# Substitutions in a minibinder against a putative L-shaped tail fiber protein

Target, putative L-shaped tail fiber protein: MSAGYYHFIIEQGATFRHTLTLKDSAGSLVNLTGYTGAEMDLRKNQDDSSEVLTLTTGNSRITLGGSAGTVILEISATDTASLTVGDGVYDLELTDANSKIYRIMEGTYSVRGNTSR

Starting minibinder, 80 residues: MSDDDEDDPFYNTLIEIQFDGPFVIQRVRRIRRPDEDGYEDDFYAIYRKGKDGRFYPLAYARTEEEAREIVRRFKERLRR

The two are predicted to dock like this:
Amino acid sequence: MSAGYYHFIIEQGATFRHTLTLKDSAGSLVNLTGYTGAEMDLRKNQDDSSEVLTLTTGNSRITLGGSAGTVILEISATDTASLTVGDGVYDLELTDANSKIYRIMEGTYSVRGNTSR
Amino acid sequence: MSDDDEDDPFYNTLIEIQFDGPFVIQRVRRIRRPDEDGYEDDFYAIYRKGKDGRFYPLAYARTEEEAREIVRRFKERLRR
């Protein structure tokens, strides 16, 4: 487990889906209504110029839940089957109505191969 | 053998992220099956966000009250 961040496990050939709920310091849901987008970039290394895969609201891999404060991350089973086994890094950023960018999560991920074959 | 179980834990993992200044309380819940009661995992991980933007682990807790108490204790240490 990497220090300070959440570590995602991606199983090849399985749907990857996680729901994040954002809360402010008072414990209230962060209202994401009006946010224009979100992006999560998977890279093999921090210095790589090319992403392994990009999740965005535009490609339907990120869904923002408005007043529910949710961020749903999803990679189809077809896409996870095409990922190379190995480890990588990611960050997740949201863009509000004023084009301000917020980094809300960072970490590492591992792609694991199919198990029962 | 359980390799055909479509309610694998990562489908049911819920993450809450609460920001409190430099502190982050992350609740992780995992449901073994959508139609069963209870959680296989339900815990809180507490982090401090450094100036470098990285998250440094501080503790784990089983309840929200315990997690908030841990953050309160670290905030007190910062004021000293």
């Amino acid at each position: 487990m990497s220090a300070g961040y959440y570590h995602f496990i991606i199983e090849q050939g399985a749907t990857f889906r996680h729901t994040l709920t954002l809360k402010d310091s008072a414990g209230s849901l962060v209202n994401l209504t009006g946010y224009t987008g979100a992006e999560m970039d998977l890279r093999k290394n921090q210095d790589d110029s090319s992403e392994v895969l990009t999740l965005t609201t535009g490609n339907s891999r990120i869904t923002l839940g408005g007043s529910a404060g949710t961020v749903i991350l999803e990679i189809s089973a077809t896409d996870t089957a095409s990922l190379t086994v190995g480890d990588g890094v990611y960050d997740l950023e949201l863009t509000d109505a004023n084009s301000k960018i917020y980094r809300i999560m960072e970490g590492t991920y591992s792609v694991r191969g199919n198990t029962s074959r | 053998m359980s390799d055909d179980d479509e309610d694998d834990p990562f489908y049911n993992t819920l993450i809450e992220i609460q920001f409190d200044g430099p502190f982050v309380i992350q609740r992780v819940r995992r449901i073994r099956r959508p139609d069963e009661d209870g959680y296989e995992d339900d815990f809180y991980a507490i982090y401090r966000k450094g100036k470098d933007g990285r998250f440094y682990p501080l503790a784990y807790a089983r309840t929200e009250e315990e997690a908030r108490e841990i953050v309160r204790r670290f905030k007190e240490r910062l004021r000293r």

The site lay along a target strand whose residues T19, T21 and K23 formed backbone hydrogen bonds with strand 1 of the binder. Beside it, target Y5, Y6, L22, I104 and M105 offered a largely hydrophobic surface. All structures were computed, and each reported effect came from a model's assessment of the interface, not from measurement. Each design was built on and compared with the baseline, the best sequence up to that point.

## Strand 1 and the target's edge

Design 1 combined E16→R and D20→G. Binder E16 had formed a salt bridge with target K23, and D20 had grazed target S25. The predicted outcome was a loss of affinity. No reliable pose emerged, possibly because arginine placed a positive charge beside the lysine.

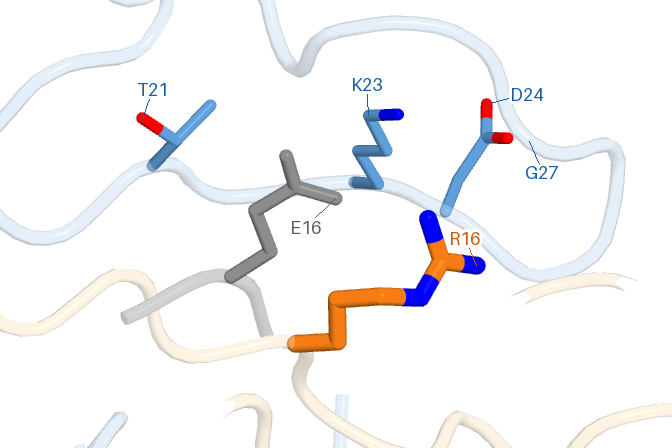
E16→R near target T21, K23 and D24, with the old side chain gray, the new one orange and target residues blue. Only one of the repeated predictions is pictured each time, with dashes for its possible hydrogen bonds; only those that persist from model to model count as bonds in the text.

Design 2 carried Q18→W and D20→E. Binder Q18 had rested against target K23 and hydrogen-bonded to the D24 backbone. The modelled effect on binding was negative. The binder's placement was uncertain; tryptophan may have been too bulky here.

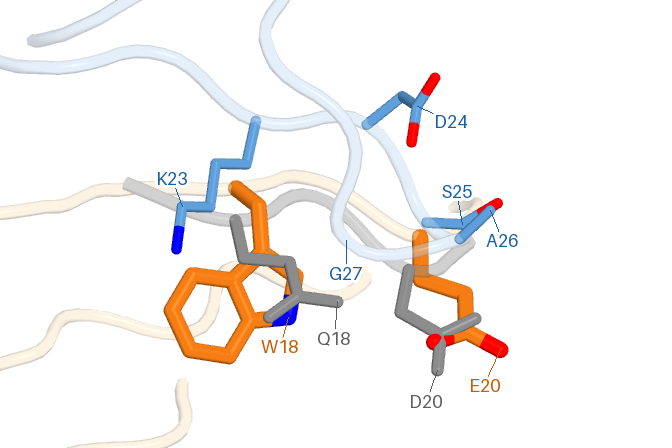
Q18→W and D20→E beside target K23, D24 and S25.

Design 3 introduced I15→K and I17→Y. Both isoleucines had paired with the target backbone, I15 also touching target Y6, and I17 target L22 and M105. Binding was expected to be poorer. The complex could not be modelled reliably, perhaps because more polar side chains suited this hydrophobic surface badly.

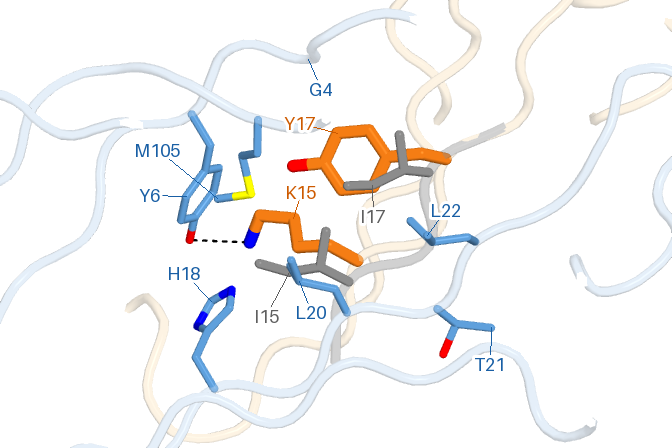
I15→K and I17→Y with target Y6, T21, L22 and M105.

In design 4, Q18→N shortened the residue contacting target K23 and D24, while K49→M replaced one with no persistent contact. A loss of affinity was predicted. No dependable pose was found; asparagine may have lacked glutamine's reach.

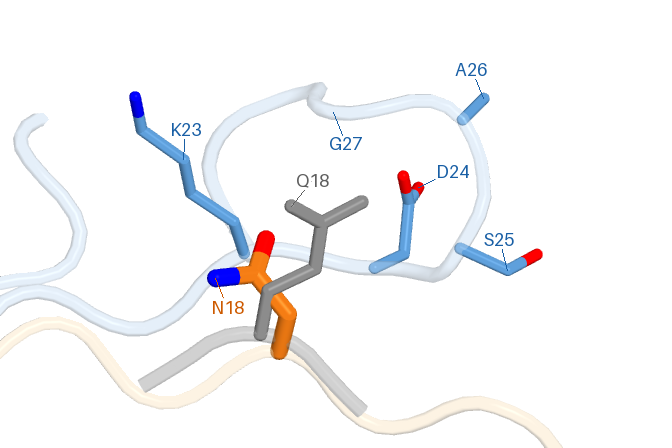
Q18→N near target K23, D24 and S25.

Design 5 reversed charges with D3→K, in a loop without stable contacts, and E16→K, at the salt bridge to target K23. The computed effect on binding was negative. The pose was unresolved, and repulsion from that lysine was again plausible.

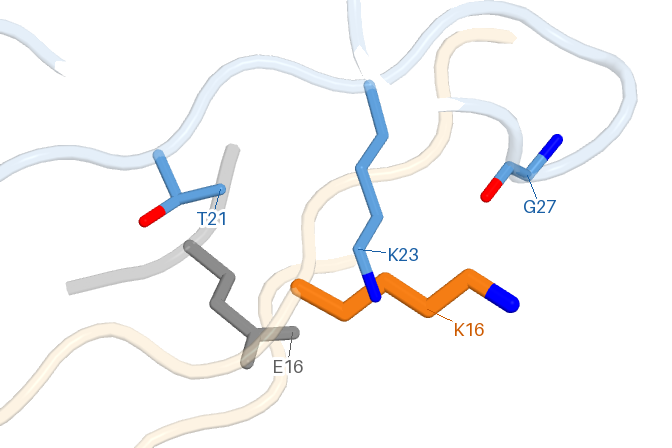
E16→K near target T21 and K23, with the variant overlaid on the earlier pose.

Design 6 paired S2→P with L14→P. Binder S2 had made no lasting contact, and L14 had only brushed target T19. Binding was expected to be far better, and this design became the baseline. In a shifted pose, P14 nestled among target Y6, F8, L20 and M105, with a backbone hydrogen bond to H18. Binder I15 left target Y6, and binder F55 moved from target Y5 to M105. As P2 remained unengaged, the fit of the compact P14 ring was the likelier cause, although neither substitution was tested alone.

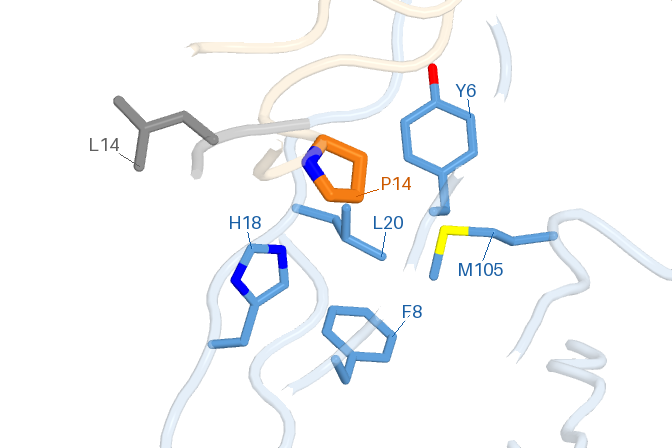
L14→P among target Y6, F8, H18, L20 and M105, with the old binder overlaid on the new pose.

## The surfaces around target K23 and I104

Design 7 comprised E16→Q and A45→M. Binder E16 had lain against target T21 and formed the K23 salt bridge, while A45 had skimmed target G4. The prediction was a loss of affinity. Q16 still touched the lysine but lost the salt bridge, and M45 found no stable partner, suggesting that the charge at position 16 mattered.

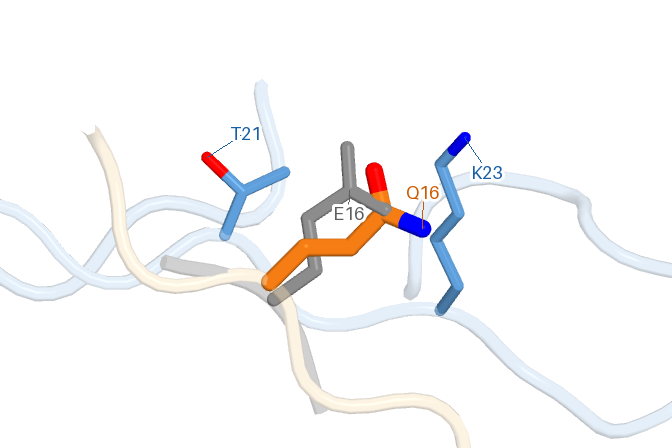
E16→Q beside target T21 and K23.

Design 8 carried F19→Y and R54→E. Binder F19 had contacted target L22 and I104, and R54 had formed a salt bridge with target E106. The predicted effect on binding was negative. The pose shifted, and Y19 kept its strand pairing but exchanged hydrophobic packing for a hydrogen bond to the target I104 backbone. E54 merely grazed target M1. Either the lost packing or the lost charge pair could have been responsible.

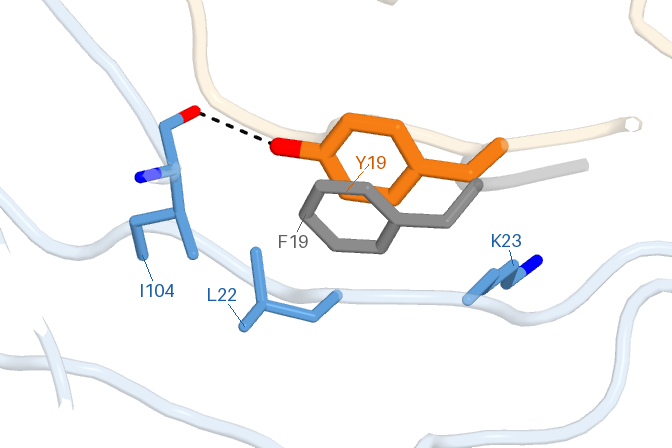
F19→Y with target L22, K23 and I104.

Design 9 combined D7→E, I17→P, F19→W and R30→K. Binder I17 and F19 had together covered target L20, L22, I104 and M105, whereas D7 and R30 had been peripheral. Binding was expected to be far poorer. No reliable pose remained. Proline lacks the amide hydrogen used in strand pairing, making P17 a likely contributor, though W19 may also have crowded the site.

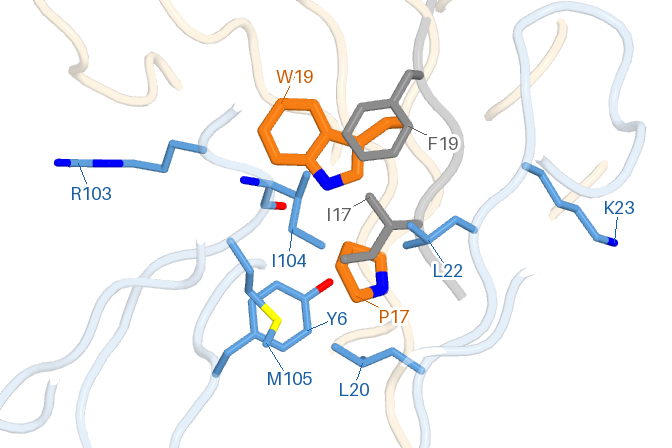
I17→P and F19→W near target L20, L22, I104 and M105, with the variant overlaid on the earlier pose.

Design 10 introduced Q18→I and Q26→V. These glutamines had hydrogen-bonded to the target D24 backbone and to target Y6, respectively. The predicted outcome was a gain of affinity, and both substitutions were carried forward. I18 retained packing against target K23, and V26 against Y6. Binder E64 gained a salt bridge to target K23, and binder R68 reached the D24 backbone. The β-branched side chains may have stabilized the binder's strands.

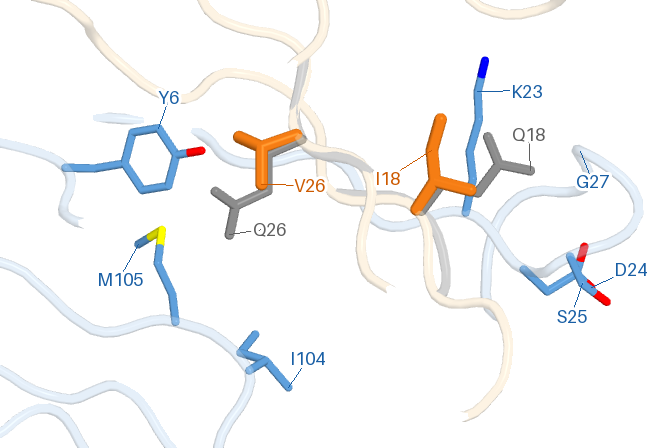
Q18→I and Q26→V with target Y6, K23 and D24.

Design 11 comprised I18→V, V26→K, P57→A and R68→Q. Binder I18 and V26 had touched target K23 and Y6, P57 had brushed target A3, and R68 had bonded to the target backbone at D24 and S25. The modelled effect on binding was strongly negative. V18 and K26 kept their partners, but A57 and Q68 were disengaged, and binder P14 lost target F8. The missing hydrogen bonds or the charge beside Y6 may have contributed.

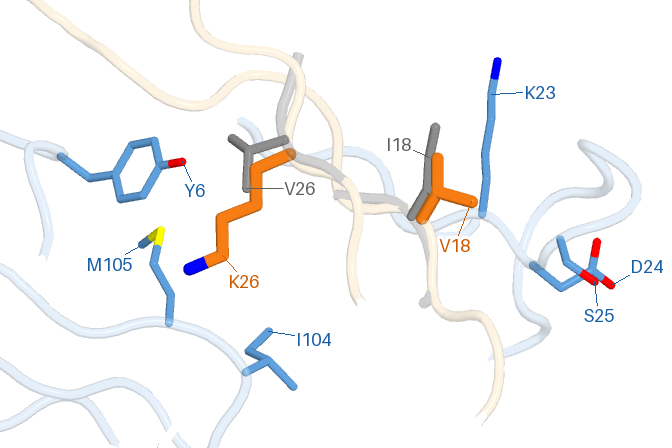
I18→V and V26→K near target Y6 and K23.

Design 12 paired E16→W, at the salt bridge to target K23, with D20→E, beside target S25. Binding was expected to be far poorer. W16 lay against target T21 and K23, and E20 against S25, but neither binder position 16 nor E64 now formed a salt bridge to the lysine. Packing apparently could not replace charge pairing.

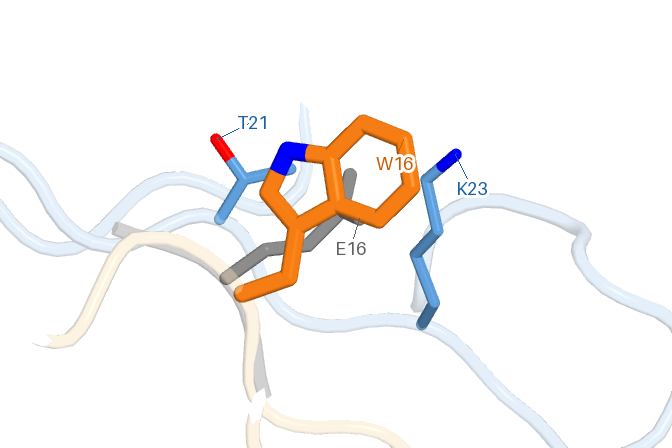
E16→W against target T21 and K23.

## The region around target Y6 and the flanking contacts

Design 13 combined P14→K, F19→M, V26→T and A45→R. Binder P14 had occupied the hydrophobic pocket, F19 had met target L22 and I104, and V26 and, marginally, A45 had touched target Y6. A large loss of affinity was predicted. The binder could not be placed reliably. Lysine probably suited the pocket poorly, although its effect was not isolated.

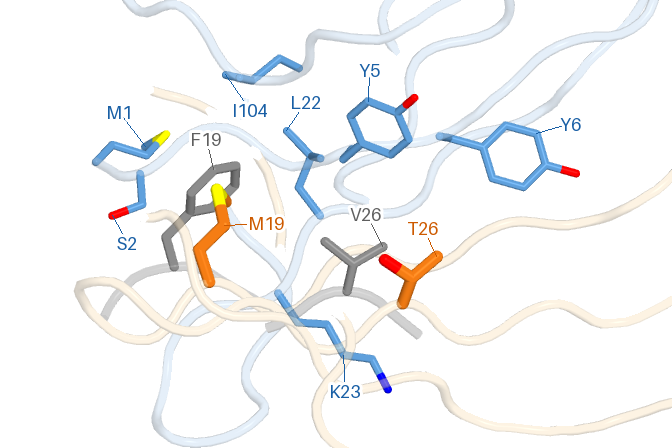
F19→M and V26→T with target Y6, L22 and I104.

Design 14 carried I15→A and D20→E. Binder I15 had paired with the target T21 backbone, and D20 had rested on target S25. The computed effect on binding was strongly negative. Both contacts survived, yet binder P14 lost target F8 and H18, and binder Y11 lost target R112. Alanine may have supported the strand less well, but E20, present only in designs that fell short, could not be excluded.

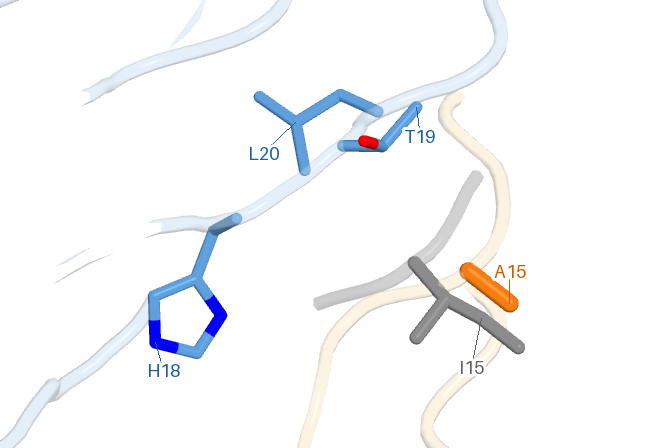
I15→A near target H18, T19 and L20.

Design 15 introduced E40→V and F55→H. Binder E40 had lacked a regular partner, while F55 had lain on target I104 and M105. Binding was expected to be better, and the design became the baseline. H55 contacted target M105 and E106, with a backbone hydrogen bond to the latter, and binder F43 and A45 gained target Y5. Histidine may have suited this partly polar border, though V40, still out of contact, could have acted indirectly.

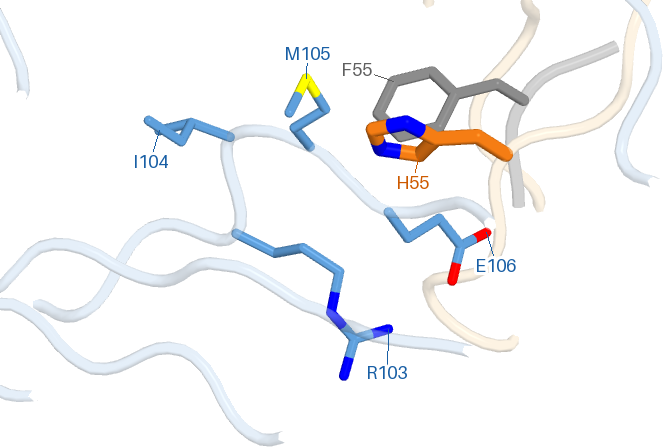
F55→H beside target I104, M105 and E106.

Design 16 comprised P9→D, T13→S, V24→T and R32→Y. Binder T13 had rested on target H18 and V24 had skimmed target I104; the others had been unengaged. The prediction was a gain of affinity, and all were retained. In a shifted pose, S13 hydrogen-bonded to target H18 and T24 met target G4, while D9 and Y32 made no lasting contact. Binder D8 displaced Y11 as the partner of target R112, forming a salt bridge. These polar contacts may have outweighed those lost at target H7 and I9.

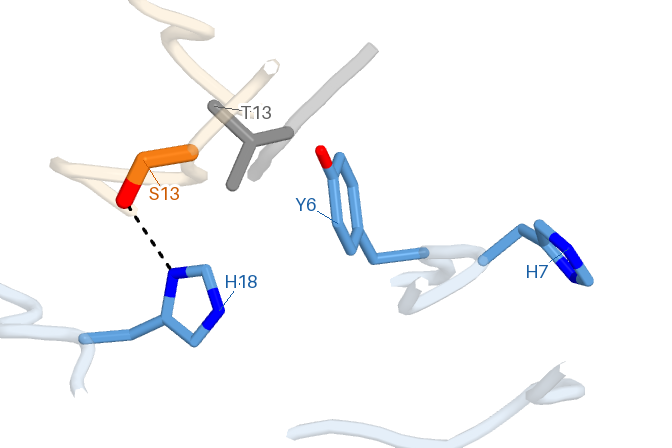
T13→S with target Y6, H7 and H18.

Design 17 paired G53→F with E64→L. Binder G53 had grazed target E106, and E64 had formed a salt bridge with target K23. The predicted effect on binding was negative. Neither new residue engaged the target, and the pose shifted, separating binder D8, G21 and T24 from target R112, S2 and G4, respectively. Removal of the E64 charge was a plausible contributor.

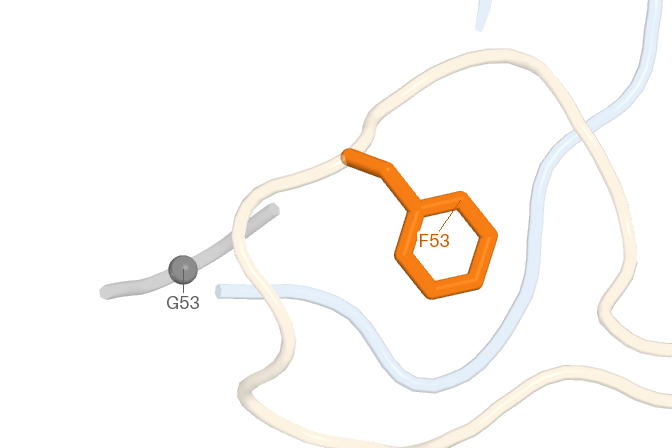
G53→F, with the old binder overlaid on the new pose and no target residue close enough to draw.

## The interface as a whole

Design 16 was the best overall, with a confidently modelled interface and far better predicted binding than the start. It carried S2→P, P9→D, T13→S, L14→P, Q18→I, V24→T, Q26→V, R32→Y, E40→V and F55→H.

Final sequence: MPDDDEDDDFYNSPIEIIFDGPFTIVRVRRIYRPDEDGYVDDFYAIYRKGKDGRHYPLAYARTEEEAREIVRRFKERLRR

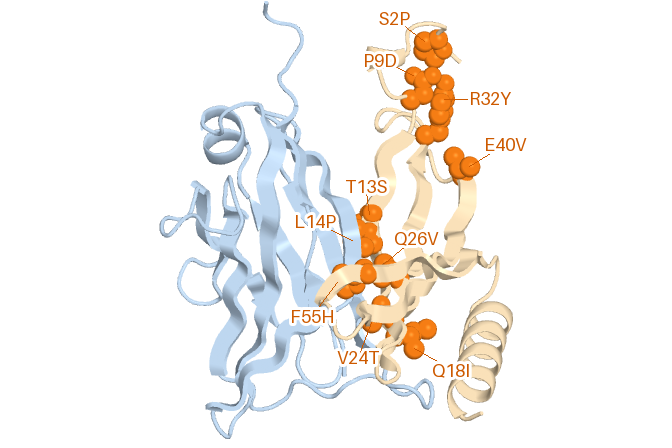
The final complex, with the target pale blue, the binder pale orange and side chains differing from the start as orange spheres.

The predictions favored a binder strand paired through positions 15, 17 and 19 with the backbone of target T21, K23 and S25. Hydrophobic residues anchored it: compact P14 among target Y6, F8, L20 and M105, I17 on target L20, L22 and M105, and F19 on target L22 and I104. Acidic residues at binder positions 16 and 64 complemented target K23. The favored designs also had β-branched hydrophobic residues at 15, 18 and 26, with serine at 13 and histidine at 55 facing target H18 and E106.

Because substitutions always came in groups, these preferences remained inferences. The predictions disfavored designs that removed the acids near target K23, put lysine at 14 or 26, replaced I15, I17 or F19, or lengthened D20 to glutamate. Proline appeared to suit the pocket at position 14 but not position 17, where the backbone had to pair with the target.